# Interface mutations in a nanobody designed against a Pseudomonas DUF2508 family protein

The target, a DUF2508 family protein from Pseudomonas, was represented by this sequence: MSRTERINRELAHNARLFAEADRLDVQAYELLNTDHVDDDRLALFSQAKQLANEKYLEARNDWLRIKQLMDRGD

The starting binder was a 120-residue nanobody: EVQLVESGGGLVQPGRSLTLSCAASGFTSSTDPTGWYRQAPGKQRELVAAIYRGRTHYIDSVRGRFTISRDNAKNSIYLQMNSLRPEDTALYYCARDPKDEEFGAYVQYWGQGTQVTVSS

Folding the sequences together gives this model.
């Protein structure tokens, strides 16, 4: 597998991580998209935001790793 | 370059009031979702109040006593806390969720927290 093919596979996986983070955020904010929000829904929102943020950090750290690979010419 | 700085905490007697402030800098949008969370010793951090798309939300235990507000001219978010109770004792955090335009997901930023202690 060429260096370009390896990098493109890494970038494709990374794009899926960011898409998952966005999906989790959208789902979290849908919990607040109504007039009547009780404590259970607020707790679900807070948990959903925590999961979304964890996925975002995973995706960003993966992106930084890939960027270093591209910069080094490996 | 983004920063959230909470202030206004302190030690107060039950029934008194405090106003928490959260100064924001480095953010490009004034409409980011925002909220106040609190963490009591030995407990998980919990959402207390939030602003999302012009709506405010509160947990039941603070509804009618606490008011979240935003002042875009001062880049600040506030939590007015009235009729404070010992169970409101916690480290209070401001959070803000701007959208990362490059990657399309929201990023949640936190301040360092400000301590509120309600005791006789």
């Amino acid at each position: 597998m060429s260096r370009t093919e390896r990098i493109n596979r890494e970038l494709a996986h990374n794009a899926r991580l960011f898409a998952e983070a966005d999906r989790l955020d959208v789902q979290a904010y849908e919990l607040l998209n109504t007039d009547h929000v009780d404590d259970d829904r607020l707790a679900l929102f807070s948990q959903a935001k925590q999961l979304a943020n964890e996925k975002y950090l995973e995706a960003r750290n993966d992106w930084l790793r890939i960027k270093q690979l591209m910069d080094r010419g490996d | 370059e983004v920063q959230l700085v909470e202030s206004g905490g302190g030690l107060v007697q039950p029934g008194r009031s405090l106003t928490l402030s959260c100064a924001a800098s480095g953010f490009t949008s004034s409409t980011d979702p925002t909220g106040w969370y609190r963490q009591a010793p030995g407990k998980q951090r919990e959402l207390v109040a939030a602003i999302y798309r012009g709506r405010t939300h509160y947990i039941d235990s603070v509804r009618g006593r606490f008011t979240i507000s935003r002042d875009n001219a001062k880049n600040s978010i506030y939590l007015q806390m009235n009729s404070l109770r010992p169970e409101d004792t916690a480290l209070y955090y401001c959070a803000r969720d701007p959208k990362d335009e490059e990657f399309g997901a929201y990023v949640q930023y936190w301040g360092q927290g400000t301590q509120v202690t309600v005791s006789s």

The site was largely helical. In the starting model, the binder's CDR3 loop met target residues Phe18, Ala21, Asp22, Asp25, Tyr29, Lys49, Asn53, Tyr56 and Trp63. CDR1 also reached target Tyr29, while CDR2 and the framework covered a stretch of the target from Tyr29 to Phe45.

All structures and binding outcomes reported here came from computation, not experiment. Residues were numbered sequentially along each chain, without an antibody numbering scheme. Every mutation was made in the binder, and each mutant was compared with its parent, the best design up to that point.

## 1. Positions 100 and 106

With aspartate 100 changed to glutamate and tyrosine 106 to phenylalanine, the nanobody was predicted to be an inferior binder. Its Asp100 had hydrogen-bonded to target Tyr56, and its Tyr106 had lain against target Asp25, bonding to it through the backbone. The mutant could not be placed reliably. Since phenylalanine retains that backbone, the longer acid was a plausible cause, though loss of the hydroxyl could not be excluded.

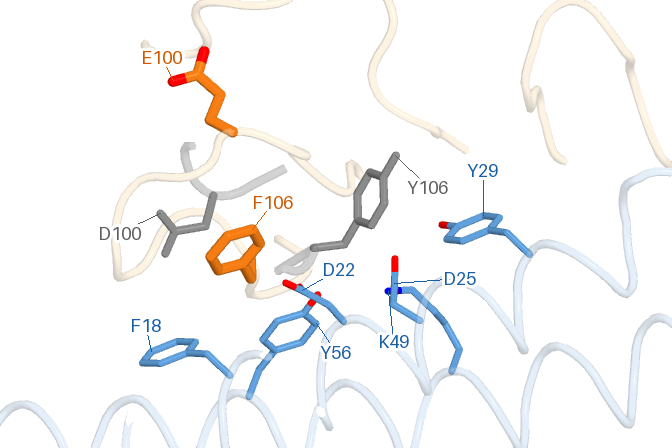
Aspartate 100 to glutamate and tyrosine 106 to phenylalanine, with old side chains in gray, new ones in orange, and target residues including Asp25 and Tyr56 in blue. In every panel, a dashed line is a polar contact in that particular model; some don't hold up in repeat predictions, and the text doesn't count them.

## 2. Positions 55 and 103

The binder bearing arginine 55 to histidine and phenylalanine 103 to valine was predicted to engage the target far less tightly than the parent. Binder Arg55 had formed a salt bridge with target Asp35, and binder Phe103 had rested against target Phe18 and Trp63. No dependable model emerged, but a mostly neutral histidine and a small valine would probably replace neither interaction.

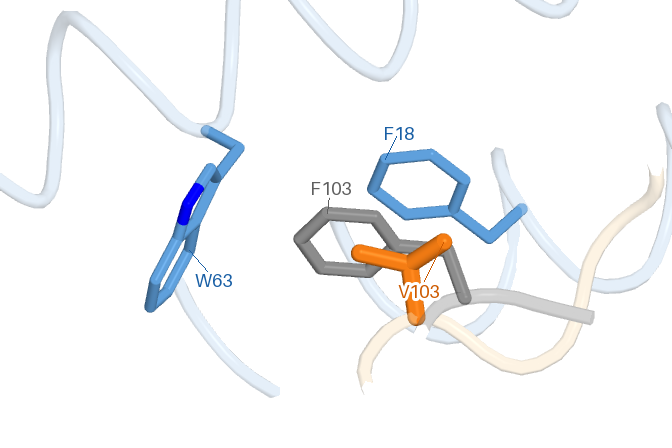
Phenylalanine 103 to valine, with target Phe18 and Trp63.

## 3. Positions 52 and 103

Once the binder acquired tyrosine 52 to arginine and phenylalanine 103 to tyrosine, the complex was computed to be less stable. The original rings had contacted target Tyr29 and Leu32 from position 52, and target Phe18 and Trp63 from position 103. Both mutations may have brought unfavorable polarity to hydrophobic patches, although the new arrangement was uncertain.

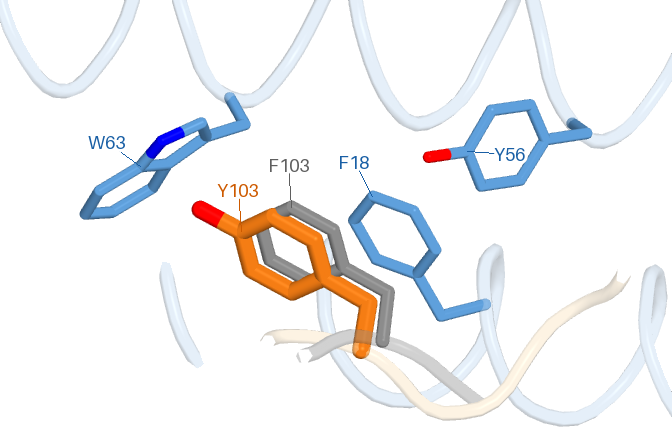
Phenylalanine 103 to tyrosine, with target Phe18, Tyr56 and Trp63.

## 4. Positions 99 and 105

Relative to the parent, lysine 99 to arginine and alanine 105 to phenylalanine lowered predicted affinity. Binder Lys99 had made no persistent contact, whereas binder Ala105 had sat against target Ala21 and Asp22. A ring may have crowded the space occupied by a methyl group, but no trustworthy structure was available to check this.

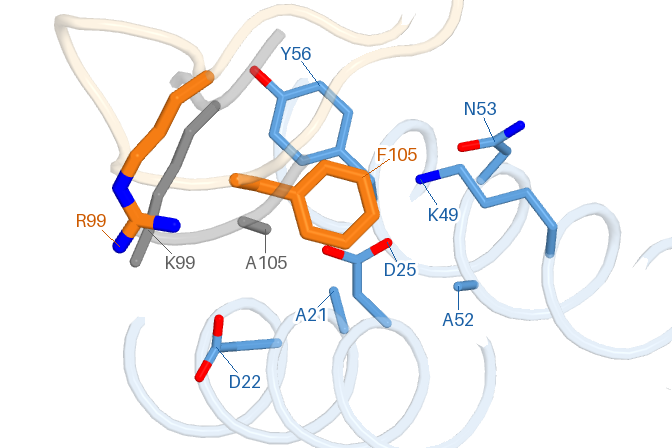
Lysine 99 to arginine and alanine 105 to phenylalanine, with target residues including Ala21, Asp22 and Tyr56.

## 5. Positions 52 and 53

With tyrosine 52 to tryptophan and arginine 53 to histidine installed, the nanobody was expected to be a greatly inferior binder. Its Arg53 had only grazed target Asn33, while its Tyr52 had fitted against target Tyr29 and Leu32. The bulky indole was thus the likelier cause, although the mutant's contacts remained unresolved.

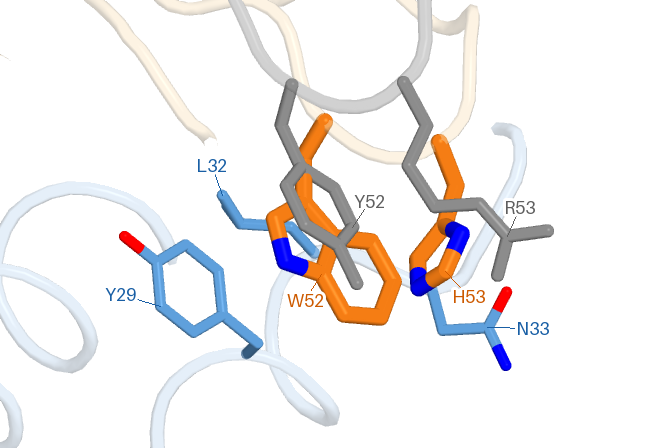
Tyrosine 52 to tryptophan and arginine 53 to histidine, with target Tyr29, Leu32 and Asn33.

## 6. Positions 59 and 97

The mutant carrying isoleucine 59 to valine and aspartate 97 to serine was predicted to bind much less tightly than the parent. Binder Ile59 had touched target Asp39, and binder Asp97 had combined a hydrogen bond to target Tyr29 with a salt bridge to target Lys49. The mutant's placement was uncertain, but uncharged serine could not keep that bridge, which plausibly mattered more than shortening the isoleucine.

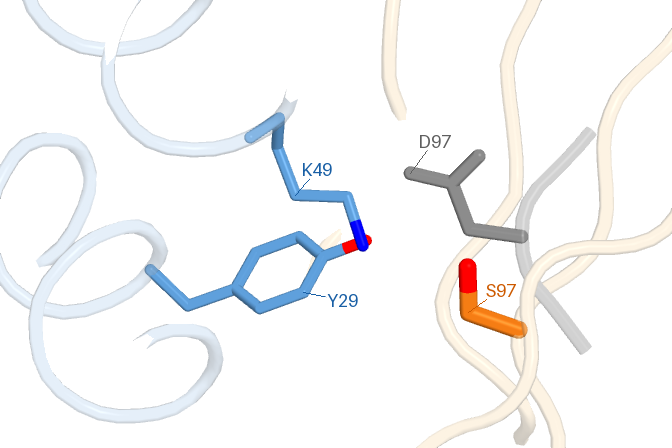
Aspartate 97 to serine, with target Tyr29 and Lys49.

## 7. Positions 33 and 100

After mutation of proline 33 to valine and aspartate 100 to tryptophan, the modelled complex was far less stable. Binder Pro33 had leaned on target Tyr29, and binder Asp100 had hydrogen-bonded to target Tyr56. Without a credible pose, a loosened CDR1 could not be distinguished from the cost of replacing a small acid with a large ring.

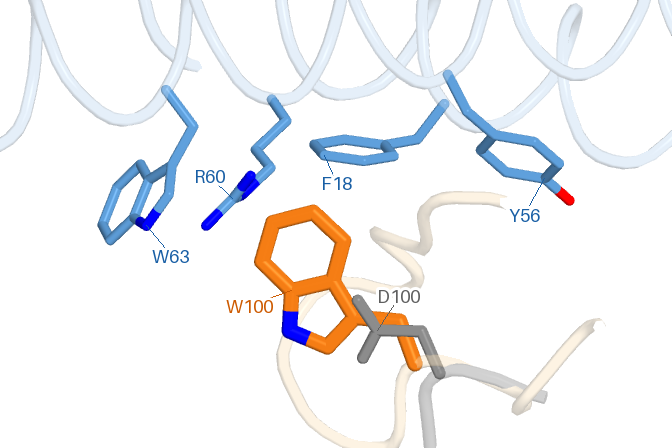
Aspartate 100 to tryptophan, with target Phe18, Tyr56, Arg60 and Trp63.

## 8. Positions 52 and 105

Against the parent, still the starting design, tyrosine 52 to tryptophan and alanine 105 to phenylalanine sharply lowered predicted affinity. The first added bulk where the binder had met target Tyr29 and Leu32, and the second where it had met target Ala21 and Asp22. Crowding would fit their earlier appearances, although neither was tested alone and the geometry was again unclear.

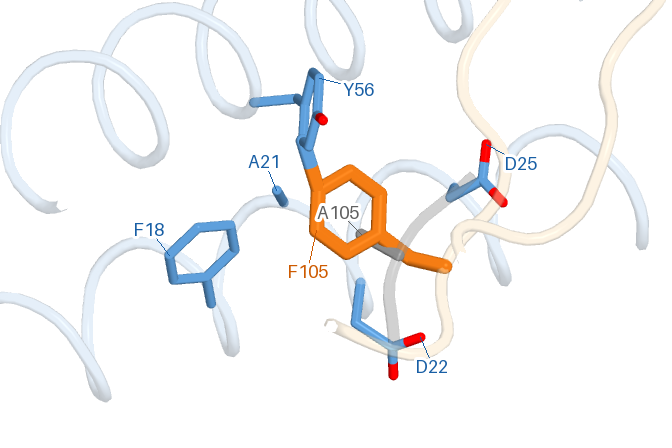
Alanine 105 to phenylalanine, with target residues including Ala21 and Asp22.

## 9. Positions 33 and 57

With proline 33 to arginine and histidine 57 to aspartate installed, the nanobody was predicted to be a far superior binder. Its Arg33 kept the contact with target Tyr29 and added a salt bridge to target Asp25, despite approaching the like charge of target Lys49. Binder Asp57 retained the histidine's contact with target Val37 but not with Leu32. Elsewhere, binder Arg55 exchanged its bridge to target Asp35 for a hydrogen bond to the backbone of target Thr34, and binder Ala105 reached target Tyr56.

Arginine can lie along a ring while presenting its charge to an acid, which offered the simplest explanation, although the two mutations were not separated. Both were carried forward in the new parent.

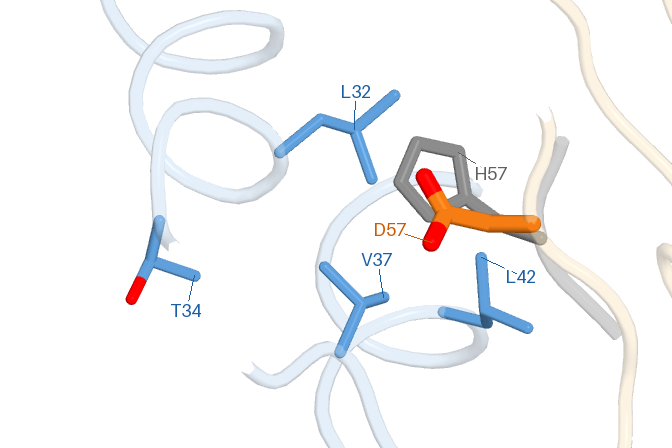
Histidine 57 to aspartate, with target Leu32, Thr34, Val37 and Leu42.

## 10. Positions 59 and 97

The binder bearing isoleucine 59 to methionine and aspartate 97 to proline was computed to engage the target far less tightly than its parent. Binder Ile59 had contacted target Asp39, and binder Asp97, though near target Asp25, had still bonded to target Tyr29 and Lys49. The mutant gave no reliable pose. Losing those bonds, and perhaps distorting the loop, presumably outweighed any relief of charge repulsion.

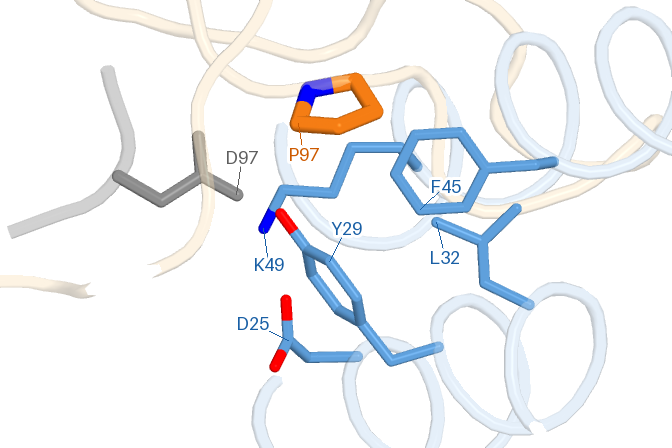
Aspartate 97 to proline, superimposed on the parent's pose, with target residues including Asp25, Tyr29 and Lys49.

## 11. Positions 52 and 57

When the binder acquired tyrosine 52 to methionine and aspartate 57 to isoleucine, the predicted complex became much less stable. Binder Met52 kept target Tyr29 but lost Leu32, which binder Ile57 now touched instead of target Val37. Binder Ile59 moved from target Asp39 to Leu42, while binder Leu47 lost that leucine. The shifts suggested that added hydrophobicity at position 57 could not make up for disturbed packing.

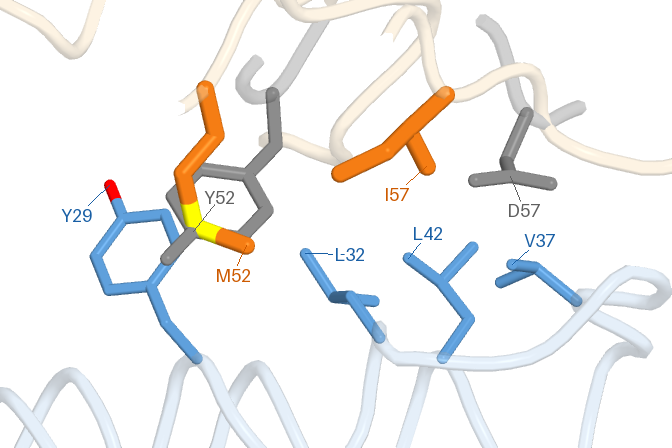
Tyrosine 52 to methionine and aspartate 57 to isoleucine, with target Tyr29, Leu32, Val37 and Leu42.

## 12. Positions 52 and 58

With the parent as baseline, tyrosine 52 to phenylalanine and tyrosine 58 to phenylalanine raised predicted affinity. Like the tyrosines before them, binder Phe52 lay against target Tyr29 and Leu32, and binder Phe58 merely brushed target Asp39 and Leu42. Binder Leu47 gained contact with target Ser46, and binder Gln108 lost contact with target Lys49. These small changes did not clearly explain the gain, though removing a hydroxyl may have eased burial of a ring. This mutant became the parent.

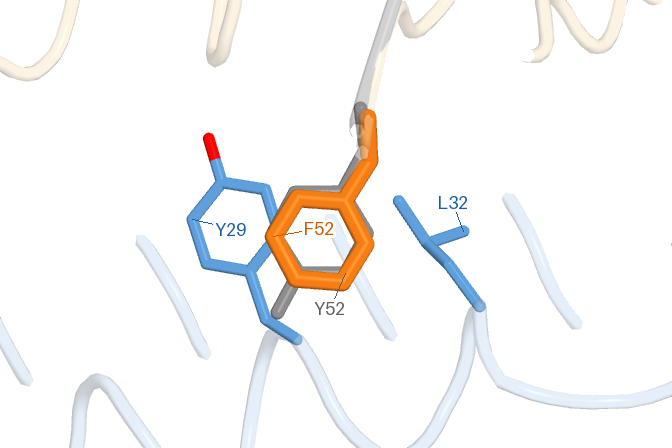
Tyrosine 52 to phenylalanine, with target Tyr29 and Leu32.

## 13. Positions 33 and 105

With arginine 33 to phenylalanine and alanine 105 to methionine in place, the nanobody was predicted to be a poorer binder. Its Phe33 contacted target Tyr29, Leu32 and Phe45 but gave up the salt bridge to target Asp25, an acid that binder Tyr106 also ceased to touch. Binder Met105 reached target Ala21 and Asp22 as well as Tyr56, and binder Arg53 gained a hydrogen bond to target Asn33. Broader contact apparently did not compensate for disengaging the acid.

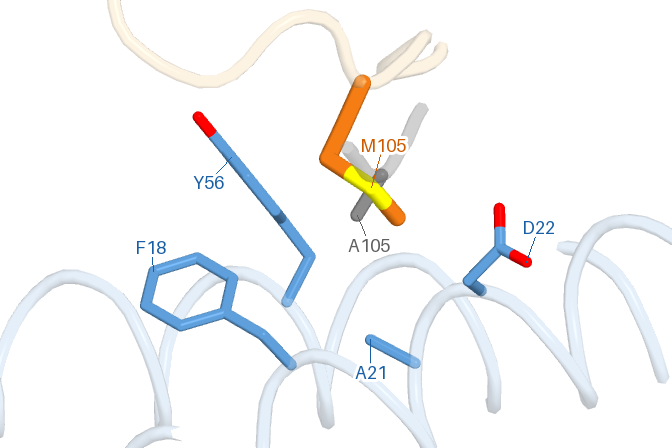
Alanine 105 to methionine, with target Phe18, Ala21, Asp22 and Tyr56.

## 14. Positions 102 and 108

The mutant carrying glutamate 102 to tryptophan and glutamine 108 to serine was expected to bind far less tightly than the parent. Binder Glu102 had skimmed target Arg60, and binder Gln108 had lain against target Asn53, bonding to it through the backbone. Neither replacement held a stable contact, and binder Asp100 lost its packing against target Tyr56. The loss of a backbone bond suggested that CDR3 had shifted.

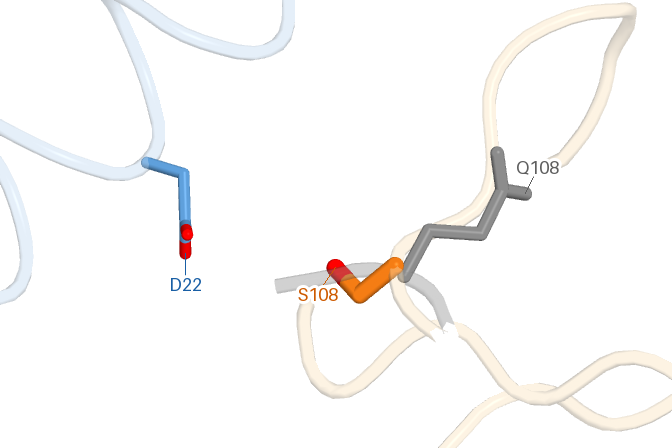
Glutamine 108 to serine, with target Asp22 and the parent binder superimposed on the mutant's pose.

## 15. Positions 33 and 52

After mutation of arginine 33 to glycine and phenylalanine 52 to histidine, the complex was computed to be less stable. Binder Gly33 lacked the bridge to target Asp25 and scarcely reached target Tyr29. Binder His52, smaller and more polar than phenylalanine, kept target Tyr29 but lost Leu32, as methionine had. Either loss could have explained the decline.

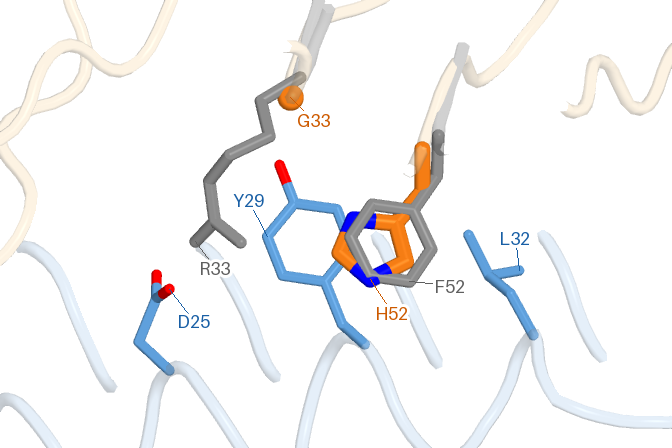
Arginine 33 to glycine and phenylalanine 52 to histidine, with target Asp25, Tyr29 and Leu32.

## 16. Positions 33 and 103

Relative to the parent, arginine 33 to aspartate and phenylalanine 103 to leucine greatly reduced predicted affinity. The first put an acid where the binder had paired with target Asp25, and the second removed the ring that had met target Phe18, Arg60 and Trp63. Repulsion and poorer packing were both plausible, but the mutant could not be positioned with confidence.

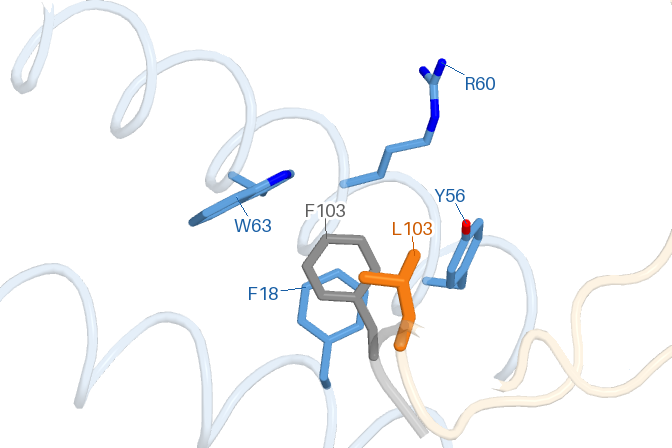
Phenylalanine 103 to leucine, with target Phe18, Tyr56, Arg60 and Trp63.

## 17. Positions 100 and 103

With aspartate 100 to tyrosine and phenylalanine 103 to threonine installed, the nanobody was predicted to be a far inferior binder. It lost both the carboxylate that had bonded to target Tyr56 and the ring that had faced target Phe18, Arg60 and Trp63. The new contacts were undetermined, but a ring at position 100 apparently could not stand in for one at 103.

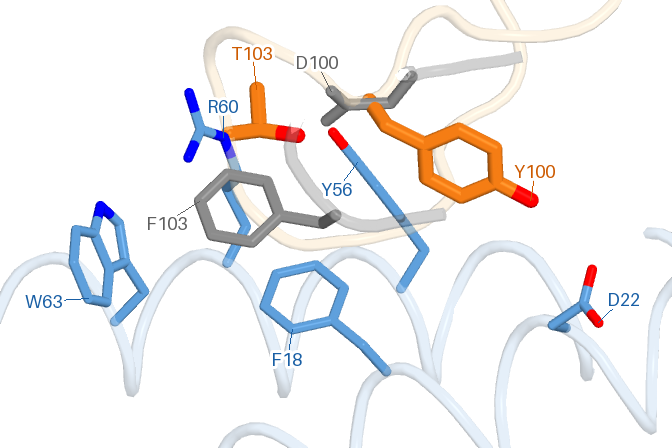
Aspartate 100 to tyrosine and phenylalanine 103 to threonine, superimposed on the parent's pose, with target residues including Phe18, Tyr56 and Trp63.

## 18. Positions 105 and 106

The binder bearing alanine 105 to arginine and tyrosine 106 to asparagine was predicted to engage the target much less tightly than the parent. Binder position 105 moved from target Tyr56 to Phe18, and position 106 from target Asp25 to Tyr56, suggesting a displaced loop. Binder Asp100 also lost its packing against target Tyr56, and binder Arg55 its hydrogen bond to the backbone of target Leu32.

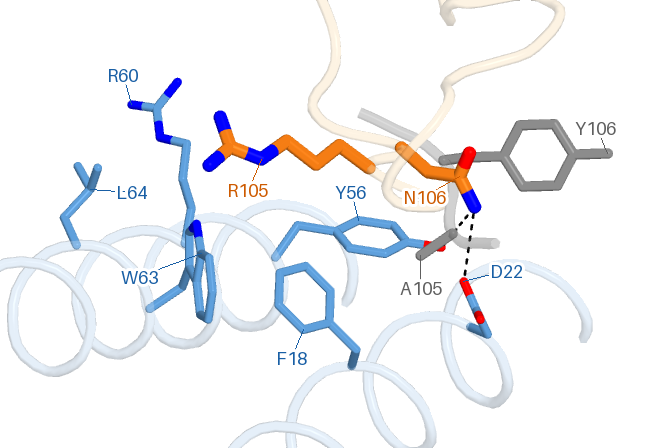
Alanine 105 to arginine and tyrosine 106 to asparagine, with target residues including Phe18 and Tyr56 and the parent binder superimposed on the mutant's pose.

## The resulting design and the preferences of the site

The best design overall was mutant 12: EVQLVESGGGLVQPGRSLTLSCAASGFTSSTDRTGWYRQAPGKQRELVAAIFRGRTDFIDSVRGRFTISRDNAKNSIYLQMNSLRPEDTALYYCARDPKDEEFGAYVQYWGQGTQVTVSS

It carried proline 33 to arginine, tyrosine 52 to phenylalanine, histidine 57 to aspartate and tyrosine 58 to phenylalanine. Its predicted binding was far better than that of the starting design, and its interface was modelled with moderate confidence.

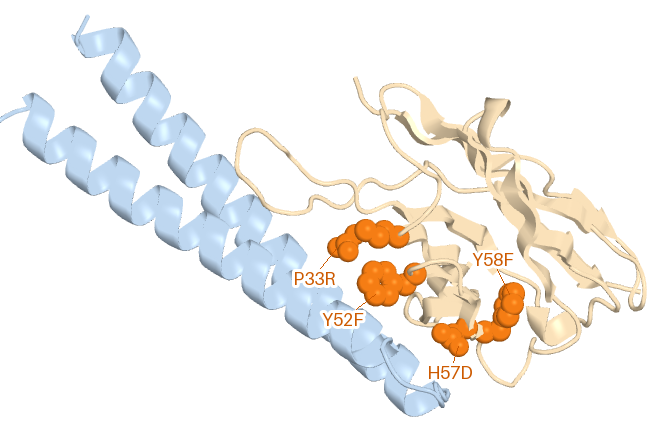
The whole final complex, with the target in pale blue, the binder in pale orange and side chains differing from the start as orange spheres.

Because mutations came in pairs, preferences at single positions remained inferences. Around target Asp25, Tyr29 and Lys49, the predictions favored complementary charges: arginine at binder position 33 and aspartate at 97. In CDR2 they favored phenylalanine at 52, spanning target Tyr29 and Leu32, with aspartate at 57 beside target Val37 and phenylalanine at 58. Binder Leu47, never varied, covered target Leu42, Phe45 and Ser46.

In CDR3 the predictions favored the original residues: a short acid at 100 for target Tyr56, phenylalanine at 103 for target Phe18 and Trp63, a small side chain at 105, tyrosine at 106 beside target Asp25, and glutamine at 108 against target Asn53. They argued against replacing the binder's charged residues at 33, 97 and 100, adding bulk at 52 or 105, and exchanging the plain phenyl ring at 52 or 103 for a polar or aliphatic side chain.